The nanobody covered a largely helical face of its target, the Activator of Hsp90 ATPase homologue 1/2-like C-terminal domain-containing protein from an unclassified Streptomyces. Aromatic and methionine side chains lay among acidic ones on this surface, with strands and loops at its edge. All structures and effects on binding described here were computed, and none was measured.

Target sequence: MWRAWTEPDRLPHWFGPVLKGIPGPDVEYVLEGRGAHGDTIVCRVLSWEPSTRLRVTWRYTGETESELRLDLSPTEDGGTRLLLEHVGFGPEADPVDYAAGWHMYTDNLEAHLAGTPGVADSDARWMELMPVYAAASAD

Starting nanobody sequence: QVQLVESGGGLVQSGDSLRLSCTASGRTFSDYMMGWYRQAPGKRRELVADISSSGLTYYADSVKGRFTISRDNTKDTVYLQMNSLKPEDTAVYYCNARDPWSFKSYWGKGTQVTVSS

Residues were numbered sequentially along each chain, without an antibody numbering scheme, and mutations always refer to the binder. In the starting model, CDR3 lay against the target's Asp97, Tyr105, Trp126 and their neighbors, while CDR2 met its Asp123, Met127 and Pro131. A script chose the mutations, and each variant was built on, and compared with, the best design so far.

Round 1 combined R27L in CDR1 with D99H and W101A in CDR3, and predicted affinity decreased. The binder's Trp101 had packed against a broad patch of the target, including Met104, Tyr105 and Ser122, whereas alanine kept only the Arg34 contact and a backbone hydrogen bond to Tyr105. His99 gave up a salt bridge to the target's Arg34, and Leu27 lost touch with its His37. The vacated patch was a plausible cause, though not an isolated one.

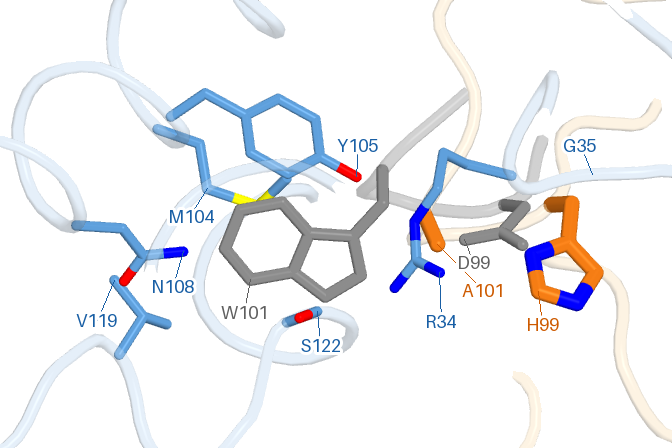
W101A and D99H near the target's Arg34, Met104 and Tyr105, with old side chains in gray, new ones in orange and target residues in blue. Only one of the repeated predictions is pictured each time, with dashes for its possible hydrogen bonds; the text follows the consensus of the predictions, so the two can differ.

In round 2, S53P and L56Y in CDR2 had a strongly negative predicted effect. The binder's Ser53 had hydrogen-bonded to the target's Asp123, and Leu56 had rested on Asp123, Ala124 and Met127. The variant could not be placed reliably, so its contacts were unknown. Proline has neither a hydroxyl nor a backbone NH to offer a carboxylate, and tyrosine may have fitted the leucine site poorly.

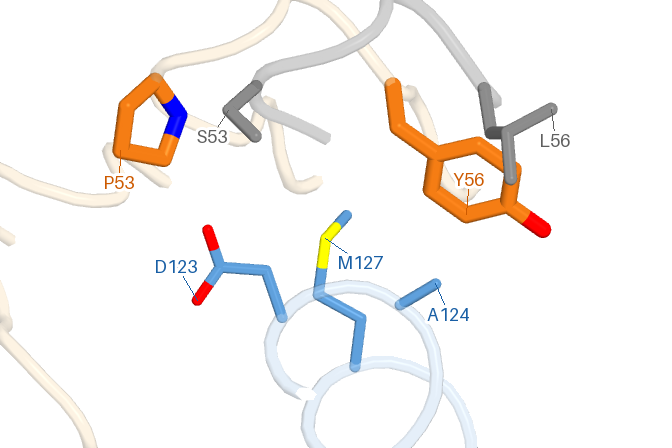
S53P and L56Y with the target's Asp123, Ala124 and Met127.

Round 3 introduced D50N and Y58S in CDR2 and S102T in CDR3. Predicted affinity fell sharply, and the model gave no dependable binding mode. The binder's Asp50 and Tyr58 had packed against the target's Met127 and Pro131, respectively, while Ser102 had only grazed the surface. Removing an aromatic ring from a proline, a favorable nonpolar pairing, may have contributed.

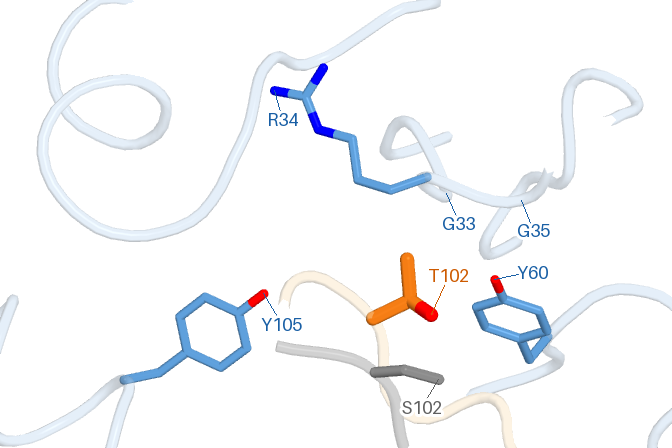
S102T beside the target's Arg34, Gly35 and Tyr60.

With R27I, S54I and S105A in round 4, the predicted effect was negative. The binder's Ser54 in CDR2 and Ser105 in CDR3 had each used side chain and backbone to hydrogen-bond to a target aspartate, Asp123 and Asp97 respectively. Their nonpolar replacements hardly reached these residues, and Ile27 lost the contact with the target's His37. Small hydroxyl groups appeared better suited to the two carboxylates.

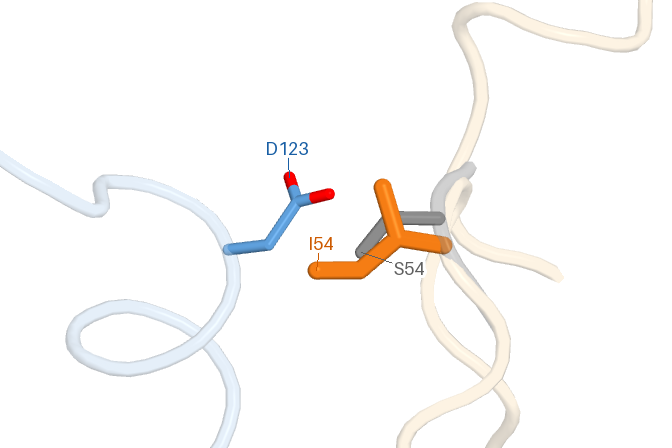
S54I next to the target's Asp123.

Round 5 placed two methionines in CDR3, W101M and F103M, and lowered predicted affinity. The binder's Phe103 had occupied an aromatic pocket formed by the target's Phe15, Trp58, Tyr60, Tyr98, Gly101, Trp102 and Tyr105. Methionine retained the contacts from Tyr98 to Tyr105 but missed Phe15, Trp58 and Tyr60, and the binder's Met101 touched only Tyr105. Flexible chains seemed to fill these sites less completely than rings had.

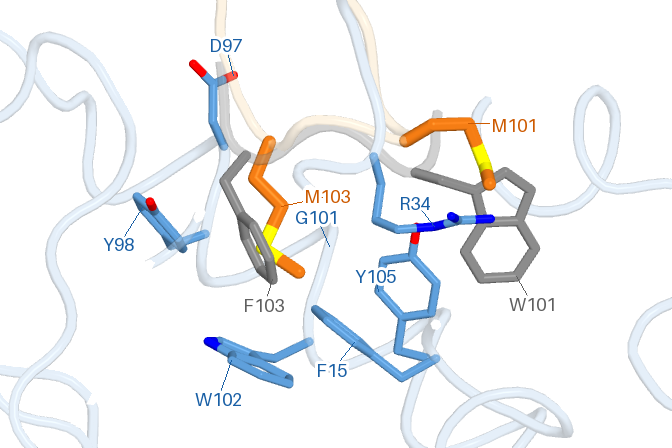
W101M and F103M among the target's Phe15, Arg34, Tyr98, Trp102 and Tyr105.

P100H and F103T, the CDR3 mutations of round 6, caused a large decrease in predicted affinity. The binder's Pro100 had lain against the target's Trp126, but no trustworthy complex emerged to show what histidine did there. Threonine, being short and polar, was probably unable to fill the aromatic pocket that the binder's Phe103 had occupied.

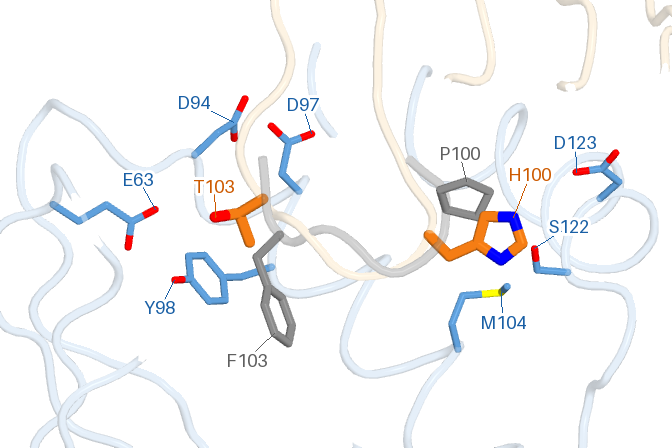
P100H and F103T, overlaid on the earlier design's pose, with the target's Asp97, Tyr98, Met104 and Ser122.

In round 7, R27N and S53R increased predicted affinity. Where the binder's Ser53 had made a hydrogen bond to the target's Asp123, arginine formed a salt bridge and a backbone hydrogen bond, and also bonded to Ser122. Asn27 lost the target's His37, as leucine and isoleucine had, and the binder's Asp99 lost its salt bridge to Arg34. The new charge pair was therefore the likelier source of the gain. Both mutations were carried forward.

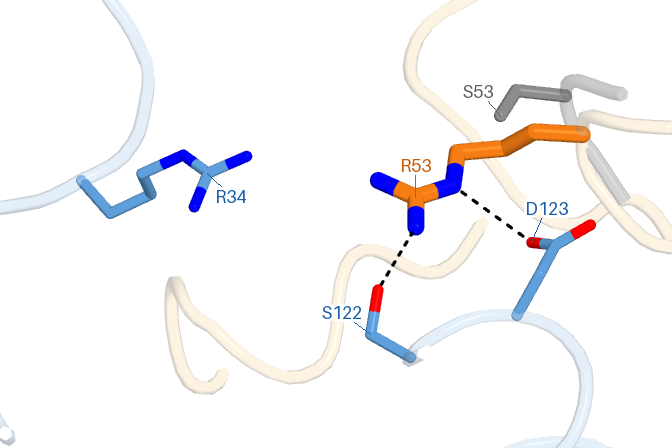
S53R with the target's Arg34, Ser122 and Asp123.

Round 8 altered CDR3 with R98K, W101E and S102D, and the predicted effect was strongly negative. Lys98 preserved the arginine's salt bridge to the target's Asp97 and its packing on Trp126 and Met130. Glu101, however, kept only the backbone bond to the target's Tyr105, leaving Met104 and Tyr105 without the tryptophan's cover. Asp102 gained a hydrogen bond to the target's Tyr60 but sat near its Asp39. Lost packing and charge repulsion may both have mattered.

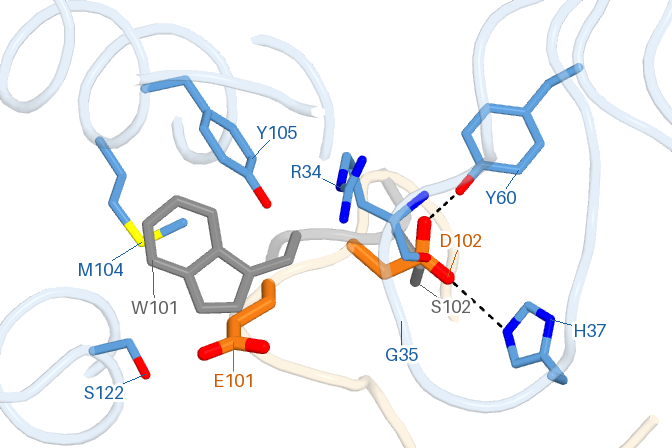
W101E and S102D near the target's Arg34, Tyr60, Met104 and Tyr105.

Round 9 brought together D50R, S102N and F103D. Predicted affinity dropped steeply, and the position of the nanobody became uncertain. The binder's Asp50 had contacted the target's Met127, and Ser102 its Arg34. The clearest chemical mismatch was at binder position 103, where aspartate would have had to shed its water to enter the aromatic pocket.

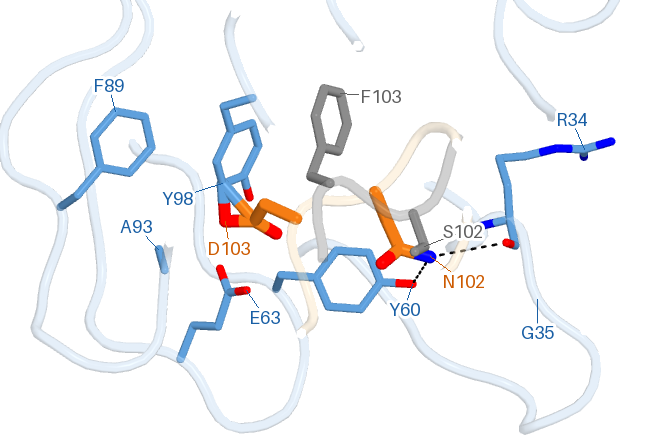
S102N and F103D with the target's Arg34, Tyr60, Glu63 and Tyr98.

For S54Y and Y58R in round 10, the predicted effect was again strongly negative. Tyr54 lost the serine's hydrogen bonds to the target's Asp123, and the binder's neighboring Ser52 lost its bond as well. Arg58 left the target's Pro131 for Met127, where it packed and bonded to the backbone. As with isoleucine, a bulky residue at binder position 54 seemed to disturb the network around Asp123.

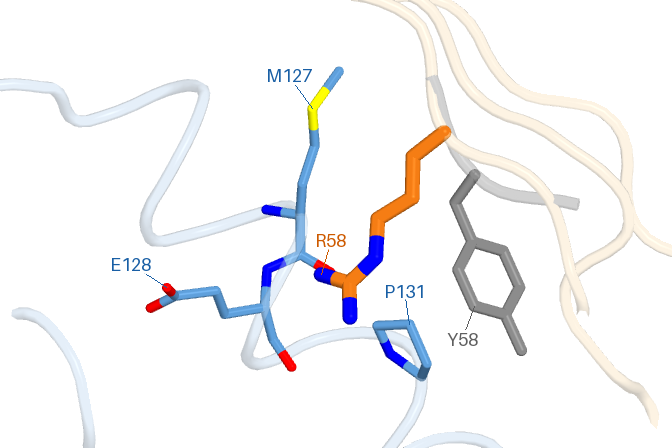
Y58R beside the target's Met127, Glu128 and Pro131.

Y58M and R98F followed in round 11, with a large loss of predicted affinity and no convincing placement. The binder's Tyr58 had covered the target's Pro131, and Arg98 had paired with Asp97 while lying against Trp126 and Met130. Phenylalanine could offer nonpolar contact but no polar partner for the aspartate, and methionine removed the ring from the proline. Either could have been responsible.

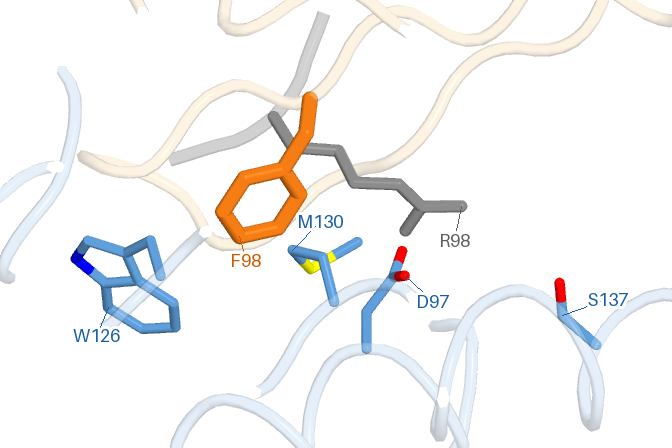
R98F with the target's Asp97, Trp126 and Met130.

In round 12, N27G, L56Y and P100D greatly reduced predicted affinity. Binder position 27 remained out of contact, and Tyr56 kept the target's Ala124 but lost Met127. Asp100 stayed against the target's Trp126 and added a hydrogen bond to Ser122. These modest changes did not readily explain so large an effect, although a carboxylate near nonpolar side chains may have been costly.

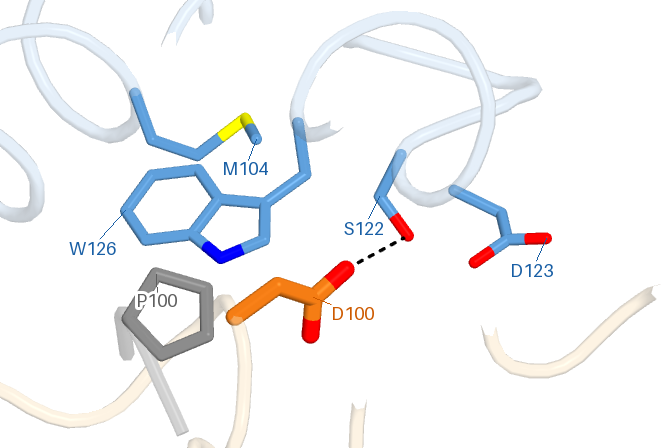
P100D among the target's Met104, Ser122, Asp123 and Trp126.

Round 13 tested S52N, R98P and S105A. The predicted effect was strongly negative, and the complex could not be modelled with confidence. The binder's Arg98 and Ser105 had both engaged the target's Asp97, and neither proline nor alanine has a side chain able to do so. Asparagine may also have unsettled the hydrogen bond that the binder's Ser52 had made to the target's Asp123.

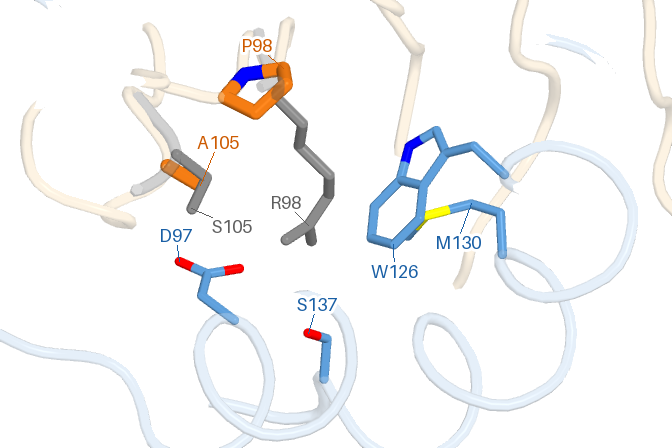
R98P and S105A, overlaid on the earlier design's pose, with the target's Asp97, Trp126 and Met130.

Round 14 changed consecutive CDR3 residues with R98H, D99E and P100W, and predicted affinity rose. Proline had touched only the target's Trp126, whereas Trp100 also packed against Met104 and Tyr105, taking these over from the binder's Trp101. His98 stayed against the target's Asp97 and Trp126 without a salt bridge, and Glu99 only brushed Gly35. A large ring spanning this nonpolar patch was the most plausible benefit. All three mutations were retained.

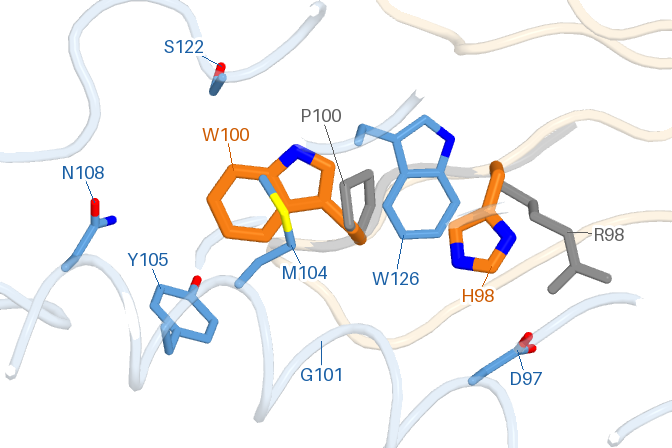
P100W and R98H with the target's Asp97, Met104, Tyr105 and Trp126.

In round 15, M33Y in CDR1 and W101E in CDR3 had a positive predicted effect. Tyr33 kept the methionine's packing on the target's Asp123 and Trp126, extended it to Met127 and added a hydrogen bond to Asp123. Glu101 retained contact with the target's Arg34 and the backbone bond to Tyr105. W101E had also been part of the decrease in round 8, but the binder's Trp100 now covered Met104 and Tyr105, which probably made Trp101 dispensable. This variant became the best design so far.

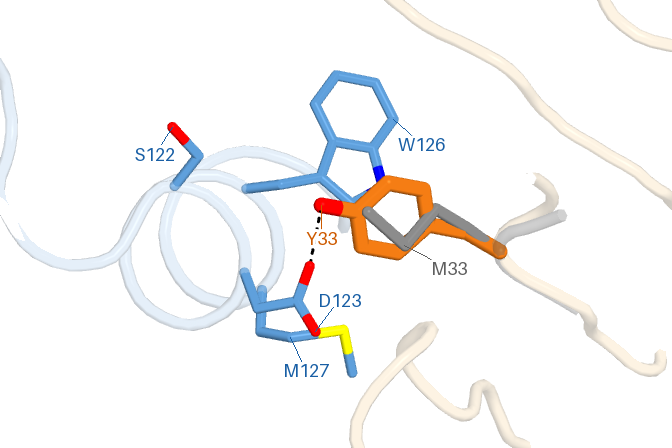
M33Y beside the target's Asp123, Trp126 and Met127.

E99V and S105L, in round 16, sharply decreased predicted affinity and left the binding mode unresolved. The binder's Glu99 had made only marginal contact with the target's Arg34 and Gly35, whereas Ser105 had hydrogen-bonded to Asp97. As with alanine earlier, removal of that hydroxyl was the more obvious liability.

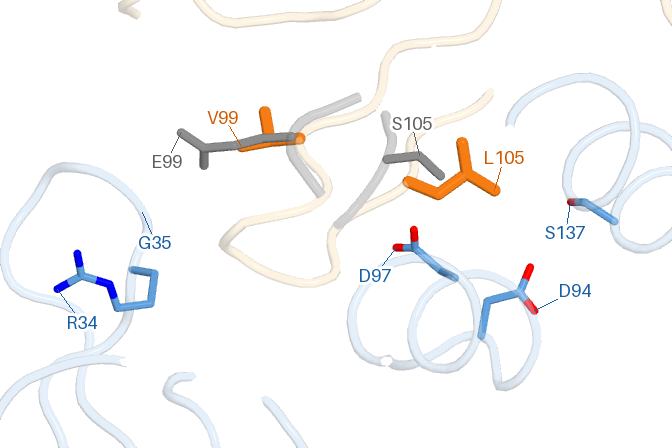
E99V and S105L near the target's Arg34, Gly35 and Asp97.

Round 17 paired Y33V with E101F, and the predicted effect was strongly negative. Valine still touched the target's Asp123, Trp126 and Met127 but could not make the tyrosine's hydrogen bond. Phe101 kept the glutamate's contacts and added the target's Gly35, while the binder's framework residues Tyr37 and Leu47 lost Ala134. The missing hydroxyl and looser framework packing may have contributed, but the two mutations could not be separated.

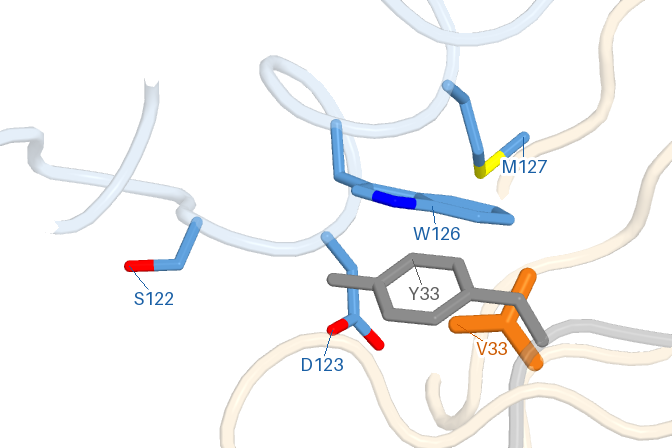
Y33V with the target's Asp123, Trp126 and Met127.

In round 18, F103I and K104R lowered predicted affinity. Isoleucine reached only the target's Asp97 and Tyr98, leaving most of the aromatic pocket. Arg104 exchanged the lysine's salt bridge to the target's Glu63 for one to Asp39, and added contacts with Tyr60 and the Thr61 backbone. These gains apparently did not compensate for the lost ring.

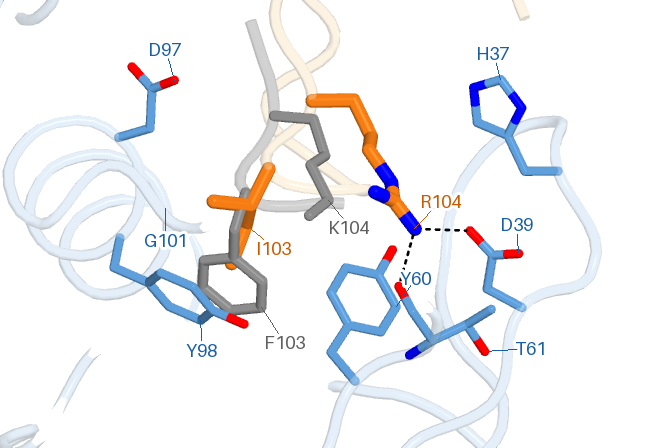
F103I and K104R among the target's Asp39, Tyr60, Asp97 and Tyr98.

The best design overall was that of round 15, which carried R27N, M33Y, S53R, R98H, D99E, P100W and W101E. Its predicted affinity was far higher than that of the starting nanobody, and its interface was modelled with confidence.

Final nanobody sequence: QVQLVESGGGLVQSGDSLRLSCTASGNTFSDYYMGWYRQAPGKRRELVADISRSGLTYYADSVKGRFTISRDNTKDTVYLQMNSLKPEDTAVYYCNAHEWESFKSYWGKGTQVTVSS

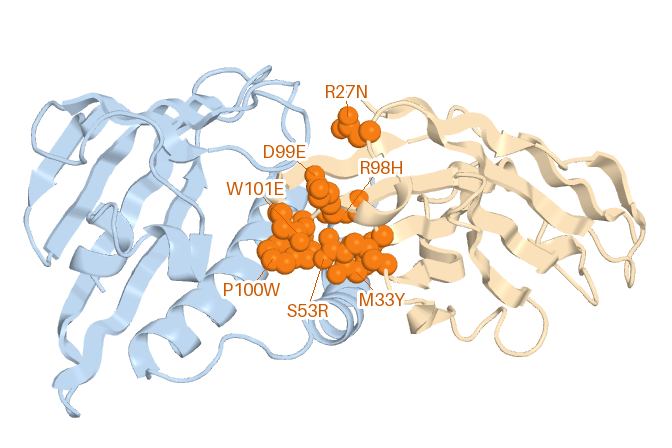
The whole final complex, with the target in pale blue, the binder in pale orange and side chains that differ from the start as orange spheres.

Because no mutation was tested alone, the preferences of individual positions remained inferences. The predictions favored two aromatic anchors in the binder's CDR3: Phe103 in the pocket lined by the target's Phe15, Trp58, Tyr60 and Trp102, and Trp100 across its Met104, Tyr105 and Trp126. With that patch covered, binder position 101 accepted glutamate. The target's Asp123 was best served by hydrogen-bond donors and a positive charge, from the binder's Tyr33, Ser52, Arg53 and Ser54, and its Asp97 by the small hydroxyl of Ser105. The binder's Leu47, Leu56 and Tyr58 supplied nonpolar cover for the target surface from Ala124 to Ala134.

The predictions argued against non-aromatic residues at binder position 103, against bulky or nonpolar replacements for Ser54 and Ser105, and against giving up Leu56 or Tyr58. Aspartate at binder position 100, or at 102 near the target's Asp39, also appeared only in disfavored variants. Overall, the models favored rings on the target's nonpolar patches and well-fitted donors around its aspartates.